An arginine on a β-strand of RecO, a DNA repair protein from Bacteroidota, lay at the center of this site, where both backbone and side-chain groups of a nanobody reached it. All structures here were modeled and all outcomes computed, so each effect on binding is a prediction, not a measurement.

The target sequence: MLTTNSNHTVNAITLRYLKYGDSSLIVSCYTLQYGLQSYMLKGVLSKGQKKIPRSFFEPLTILELQATENPENRLGFIKEAKVGYPFKSIPYDLNKKSLVFFLSEIIYQVVREEQSSNLLLYNYIYEKIIWLDKNQNVGIFHIKMMLDLTKYIGFYPNISNQKAPYFDLESGCMALIKPEDNYIKDPIKTYWLKILGIEFDEILEIQITKKYKLDILNSVIRYFELHLQQFKPPKSKKVLNEIFKTI

The starting nanobody: QVQLVESGGGSVQPGGSLRLSCVVSGYTSSIDHMGWFRQVPGKGLEWVSGIFVGTGSTYYADSVKGRFTISQDNAKNTVYLQMNSLKPEDTAMYYCAAVGIGGGGEYEYDYWGKGTQVTVSS

A model of the two together, with the target as the first chain:
Amino acid sequence: MLTTNSNHTVNAITLRYLKYGDSSLIVSCYTLQYGLQSYMLKGVLSKGQKKIPRSFFEPLTILELQATENPENRLGFIKEAKVGYPFKSIPYDLNKKSLVFFLSEIIYQVVREEQSSNLLLYNYIYEKIIWLDKNQNVGIFHIKMMLDLTKYIGFYPNISNQKAPYFDLESGCMALIKPEDNYIKDPIKTYWLKILGIEFDEILEIQITKKYKLDILNSVIRYFELHLQQFKPPKSKKVLNEIFKTI
Amino acid sequence: QVQLVESGGGSVQPGGSLRLSCVVSGYTSSIDHMGWFRQVPGKGLEWVSGIFVGTGSTYYADSVKGRFTISQDNAKNTVYLQMNSLKPEDTAMYYCAAVGIGGGGEYEYDYWGKGTQVTVSS
């Protein structure tokens, strides 16, 4: 078999990267064309290698790549990269940077489960990153996004009986009788219902005390733990919590 | 807790072969990919090869490409490094390492074995 040097244009959202060797990276990206892909980028950390800045691979950066692809084994090579959407605020806003780091851990694990491209999921993530860049007072952005992501991975909450006093995190359903473990009740349950019942642009209208934001977030993380196999709580949650305590 | 145990090291003449094994125990479903590293006494740690556990995708350092093959047996939670056409410069302590599915941004190998010695001499 002869190798060919074929390049493709790839629309990519960066998720994480690993240093390997002395000067090289493996970059994991969610891509429009191929879903989750990993790319080798040799020599990017070298003294003389300056074509592609390392900052392009900060979490949730929107890029256009020229890359070789092997979709079946999901490993390719980056030849060129350019900014696909130039951020106006995220790199300069501590709260937004923290949300982006937190969400990159969630998104990686969500898209890893999909195994293939998903146009609707890619467009959702792309659009919400841009929404984050353009908006202020985004304190529940990550909570709304996490709940929305459950639509794409098959465990969107079933809230058809909203009069029930509990939501059972294990079944993903409202419950009339208190479950033994892993449930939520008011006021956390009511906040879930509000967040699930609104369009994304309406999140700025929800009033949540700082005390309850952490409780809501923890319950959503628990919901992911119960429904997404192998799910690991984000390592960046501690940093996110510290930042939001000071607000 | 994830633990990694290497085996299969030993002494071999130039041109010979060895097969290293890395058995993974603990929370093995949380491993995203594995790698092999080596270290010559007095020198830094050198990356050798890696494999993405989910897809089976493999990658190699230029110094071993074509001679070494990384593979996996998911039923045994084991990653292998088949080393052929061994040279004296391949003499080193060999370590396996693993990366978890968590983490974002810059991440690193979270788990390391204690190593197995490979010696290539006549």

Numbering runs sequentially along each chain, without an antibody scheme. The binder's glycine-rich CDR3 paired with the target's strand and hydrogen bonded to that arginine, Arg16. From CDR1, Asp32 formed salt bridges with the target's Arg16 and Arg112, while Phe52 and Tyr59 of CDR2 covered a largely hydrophobic patch around the target's Ile26. Each mutant was built from the running best and compared with it.

The first mutant, with aspartate in place of the binder's Gly105 and phenylalanine in place of Tyr107, was predicted to destabilize the complex severely. Gly105 had made backbone hydrogen bonds with the target's Leu15 and Tyr17. Tyr107 had also paired with Tyr17 while lying against the target's stretch from Arg16 to Leu18. The mutant could not be placed reliably, so its contacts were unknown. A side chain at 105 may have crowded the close approach of the backbones, though the lost hydroxyl at 107 could also have mattered.

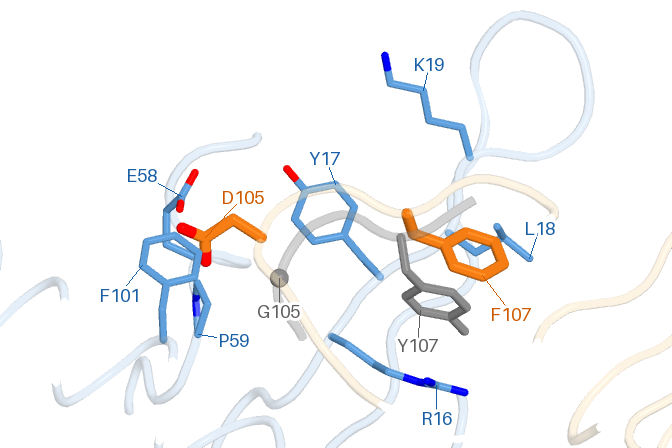
Aspartate at binder position 105 and phenylalanine at 107, laid onto the earlier pose near the target's Arg16 to Lys19, with old side chains gray, new ones orange and target residues blue. Only one of the repeated predictions is pictured each time, with dashes for its possible hydrogen bonds; only those that persist from model to model count as bonds in the text.

Lysine in place of the binder's Glu106, together with proline in place of Tyr107, was expected to give a far weaker binder. Glu106 had rested on the target's Tyr17 and formed salt bridges with its Lys19 and Arg54. No trustworthy pose emerged. Lysine would bring positive charge to two basic neighbors, and proline has no amide hydrogen for strand pairing, so either mutation could have been responsible.

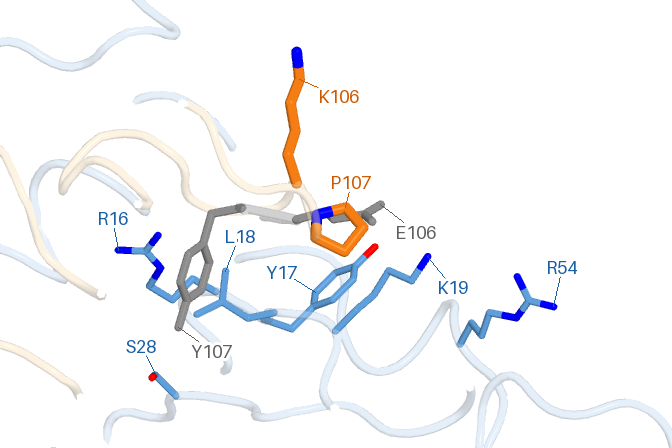
Lysine at binder position 106 and proline at 107, with the target's Arg16, Tyr17, Lys19 and Arg54.

Isoleucine in place of the binder's Asp32 and phenylalanine in place of its Glu108 were together expected to hurt badly. Asp32 had engaged the target's Arg16 and Arg112 and hydrogen bonded to the target's Tyr108, whereas the binder's Glu108 only grazed Leu18 on RecO. The docking became uncertain. Losing the carboxylate between the arginines seemed the likelier cause, although neither mutation was tested alone.

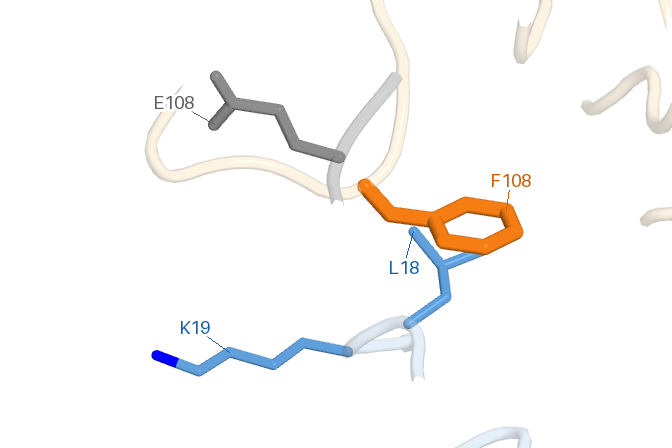
Phenylalanine at binder position 108, laid onto the earlier pose beside the target's Leu18 and Lys19.

With proline in place of the binder's Gly103, the complex was predicted to be strongly destabilized. The glycine backbone had hydrogen bonded to Glu105 on a target helix, and the mutant had no dependable binding mode. Proline cannot donate that bond and restricts the backbone, which suggested that this turn needed glycine's amide, its conformational freedom, or both.

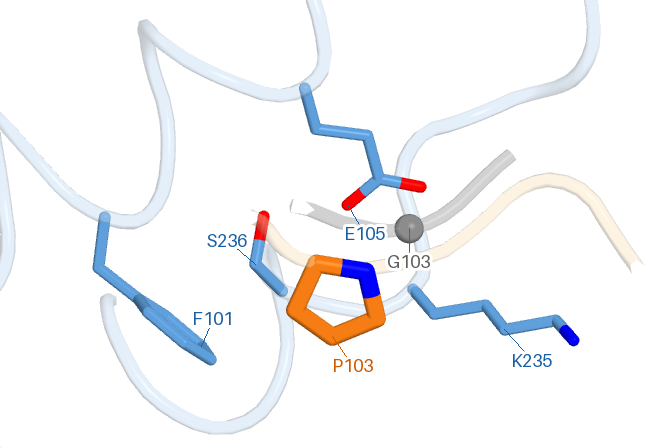
Proline at binder position 103, with the target's Phe101, Glu105 and Lys235.

A much weaker binder was expected from tyrosine in place of Ile101 in CDR3. The isoleucine had nestled against the target's Arg112, Gln230 and Lys232 while its backbone bonded to Arg16. The tyrosine mutant did not settle convincingly on the target. A compact aliphatic group can pack against the carbon stems of such long polar residues, and a rigid ring probably fitted that space less well.

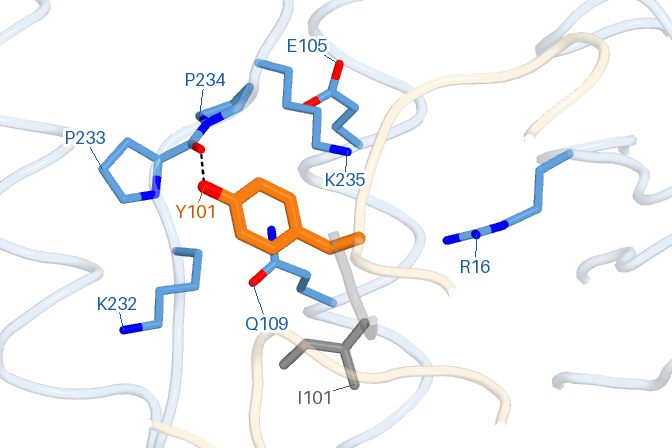
Tyrosine at binder position 101, with the target's Arg16, Glu105, Gln109 and Lys232.

Arginine in place of the binder's Tyr107 was predicted to stabilize the complex. It kept the backbone pairing with the target's Tyr17 and the packing on Arg16, but gave up the ring's packing on Tyr17 and Leu18. It also put positive charge near the target's Arg16 and Lys235, which would ordinarily be unfavorable. The binder's Gly103 gained a backbone hydrogen bond to Arg16, perhaps through a small shift of the loop, but the contacts did not fully explain the gain. This mutant became the running best.

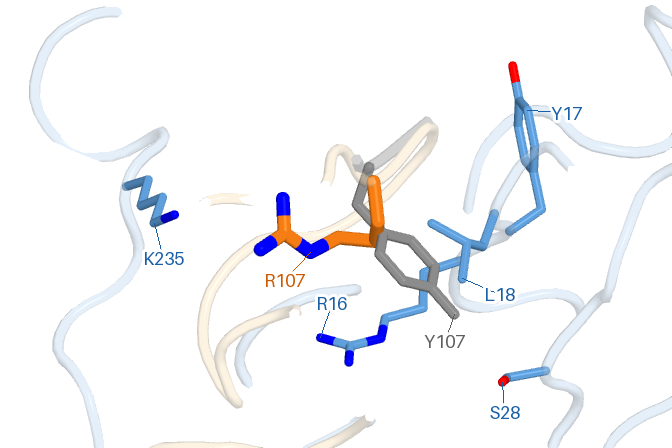
Arginine at binder position 107, with the target's Arg16, Tyr17, Leu18 and Lys235.

Threonine in place of the binder's Gly102 was predicted to leave stability essentially unchanged. The backbone bond to the target's Arg16 survived, and the new side chain touched the target's Lys232 and Lys235. In CDR2, Ser57 picked up a hydrogen bond to the backbone of the target's Arg74. There appeared to be room for a small side chain at 102, but the added contacts brought no clear benefit, and glycine stayed.

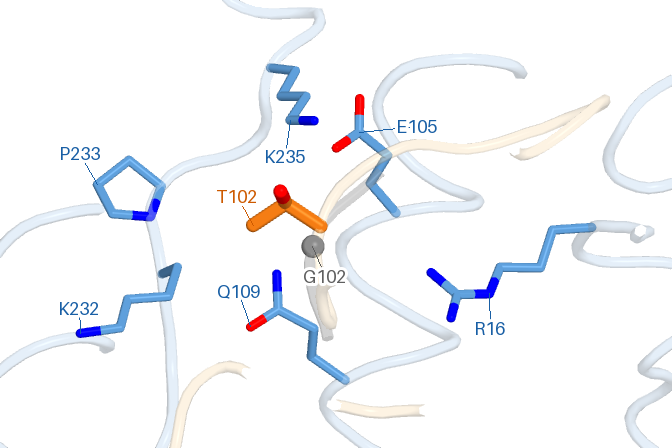
Threonine at binder position 102, with the target's Arg16, Lys232 and Lys235.

The mutant carrying asparagine in place of the binder's Ile101 and serine in place of Gly105 was expected to be a far weaker binder. In the running best, Ile101 packed against the target's Gln109, Arg112 and Gln230, and Gly105 still paired with the target's Leu15 and Tyr17. No credible pose remained. Asparagine offered less nonpolar surface, and serine added bulk where the backbones met, but their effects could not be separated.

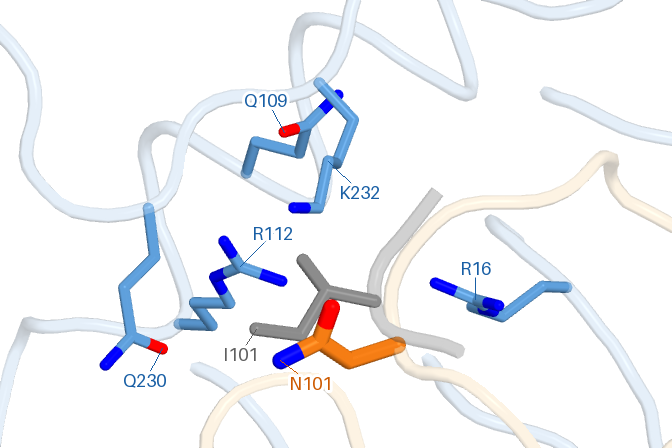
Asparagine at binder position 101, with the target's Arg16, Gln109, Arg112 and Gln230.

Glycine in place of the binder's Glu106 was predicted to destabilize the complex sharply. The glutamate had hydrogen bonded to the target's Tyr17, packed on Tyr17 and Lys19, and formed salt bridges with Lys19 and Arg54. Without it, the binder's position was poorly defined. This single mutation, consistent with the earlier lysine mutant, pointed to a need for an acidic side chain here, although extra loop flexibility may have contributed.

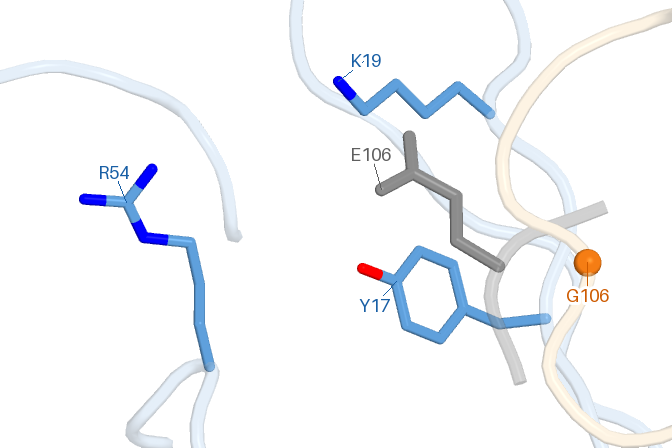
Glycine at binder position 106, with the target's Tyr17, Lys19 and Arg54.

Isoleucine in place of His33 in CDR1, combined with asparagine in place of Gly54 in CDR2, was expected to help. Like the histidine, Ile33 packed on the target's Leu18, now as a fully nonpolar partner. Asn54 reached the target's Arg112, where glycine had made no lasting contact. Meanwhile the binder's Gly105 lost its backbone bond to the target's Leu15 but kept the one to Tyr17. Either mutation might have supplied the gain, and both joined Arg107 in the running best.

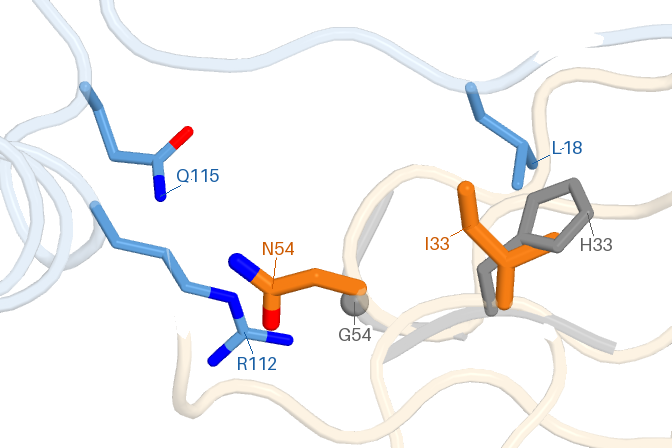
Isoleucine at binder position 33 and asparagine at 54, with the target's Leu18, Arg112 and Gln115.

Phenylalanine in place of the binder's Ile101, with tyrosine in place of Arg107, was expected to hurt substantially. Phe101 kept the backbone bond to the target's Arg16 and the contact with Arg112, but traded Gln230 for the target's Tyr108. Tyr107 recovered its original packing and hydrogen bonded to Arg16, and the binder's Gly105 paired with the target's Leu15 again. However, the binder's Asp32 lost its salt bridge to Arg112 and its packing on Tyr108, and Asn54 lost Arg112 too. The ring at 101 may have displaced these contacts, though the mutant also undid a favorable change at 107.

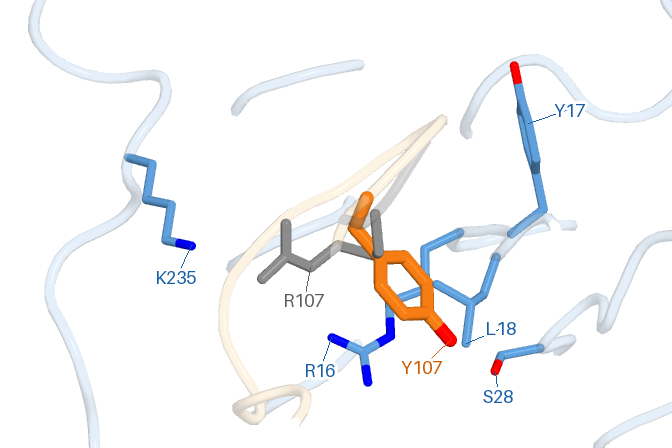
Tyrosine at binder position 107, with the target's Arg16, Tyr17, Leu18 and Lys235.

For glutamine in place of the binder's Gly103 and glutamate in place of Arg107, the prediction was a much less stable complex. Glu107 formed a salt bridge with the target's Arg16, touched Leu18 and stayed paired with Tyr17. Gln103 lost the bond to the target's Glu105, instead packing on its Gln109, Lys232 and Lys235 and bonding to the backbone of Lys232 and Pro233. The binder's Gly105 regained the target's Leu15, but in CDR1, Ser29 left the target's Gln230, and Asp32 again lost the Arg112 salt bridge and its packing on the target's Tyr108. Attractive new CDR3 contacts apparently did not make up for those lost.

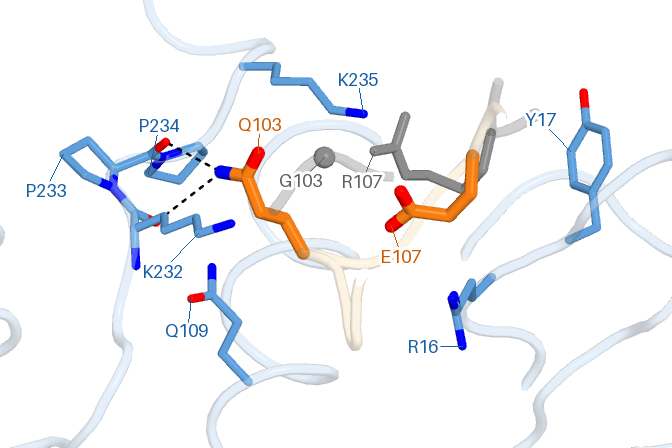
Glutamine at binder position 103 and glutamate at 107, with the target's Arg16, Gln109, Lys232, Pro233 and Lys235.

Serine in place of the binder's Tyr59, along with glycine in place of Arg107, was predicted to destabilize the complex heavily. The tyrosine had covered the target's Tyr20, Ile26, Met40 and Leu75, a patch that serine is too small to span. Glycine removed the side chain that lay on the target's Arg16 and may have loosened the paired strand. With no reliable pose, the cost could not be divided between them.

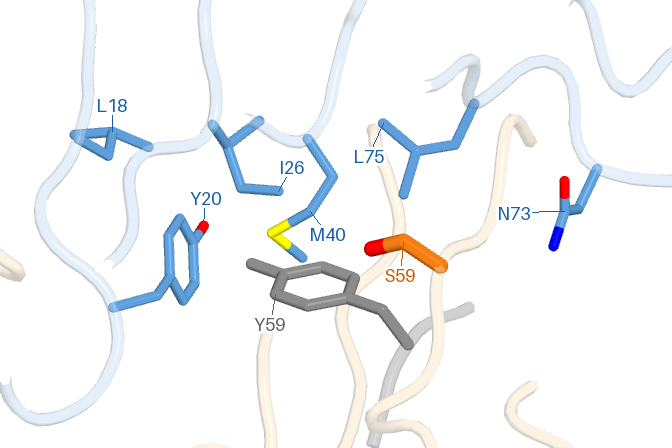
Serine at binder position 59, with the target's Tyr20, Ile26, Met40 and Leu75.

Glutamate in place of the binder's Gly104 and phenylalanine in place of its Tyr109 were expected to make a far weaker binder. Gly104 had only brushed the target's Arg16, Phe101, Ser104 and Glu105, and Tyr109 had packed on the target's Leu18. This mutant could not be docked with confidence. Phenylalanine retains the ring, so a plausible explanation was that glutamate crowded the target's helix and repelled its Glu105, but neither mutation was isolated.

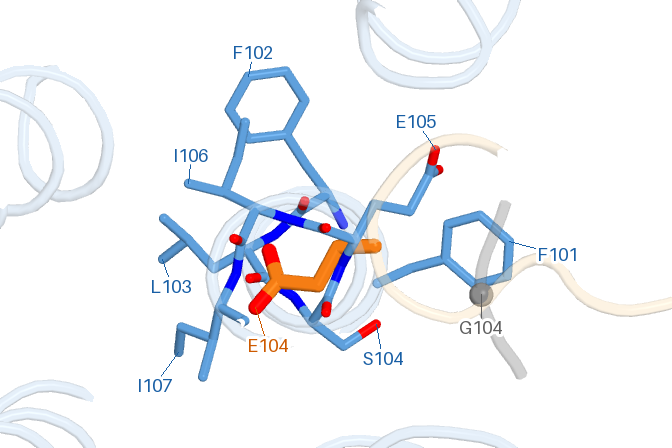
Glutamate at binder position 104, laid onto the earlier pose beside the target's helix from Phe101 to Ile107.

The best design overall had isoleucine in place of His33, asparagine in place of Gly54 and arginine in place of Tyr107. It was expected to be a far stronger binder than the start, although its modeled interface was only moderately certain.

Its sequence: QVQLVESGGGSVQPGGSLRLSCVVSGYTSSIDIMGWFRQVPGKGLEWVSGIFVNTGSTYYADSVKGRFTISQDNAKNTVYLQMNSLKPEDTAMYYCAAVGIGGGGEREYDYWGKGTQVTVSS

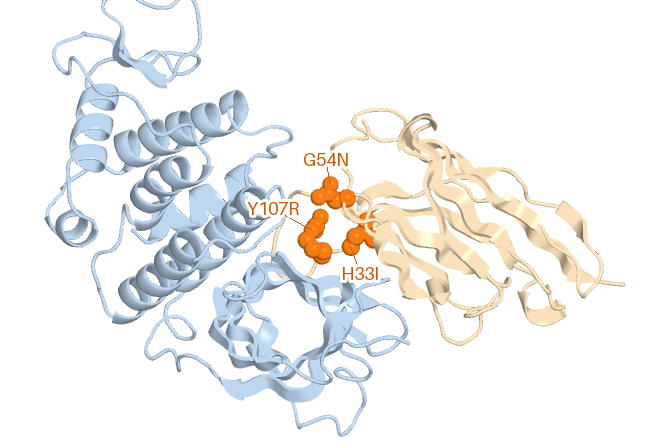
The final complex, with the target pale blue, the binder pale orange and the side chains that differ from the start as orange spheres.

The predictions favored a CDR3 that offered backbone hydrogen bonds to the target's Arg16, Tyr17 and Glu105. That meant glycine at binder positions 103 to 105, glycine or threonine at 102, a compact aliphatic residue at 101, and arginine at 107 despite its basic neighbors. Around the loop, the preferred binder had acidic side chains at 32, facing the target's Arg16 and Arg112, and at 106, facing its Lys19. It also kept aromatics at 52 and 59 over the target's Ile26 patch, with Ile33 on the target's Leu18 and Asn54 on its Arg112 supported only as a pair. The models argued against rings at 101, proline or added bulk at 103 to 105, removing either acid, and new contacts that came at the expense of Asp32's hold on the target's Arg112, though several of these warnings rested on double mutants.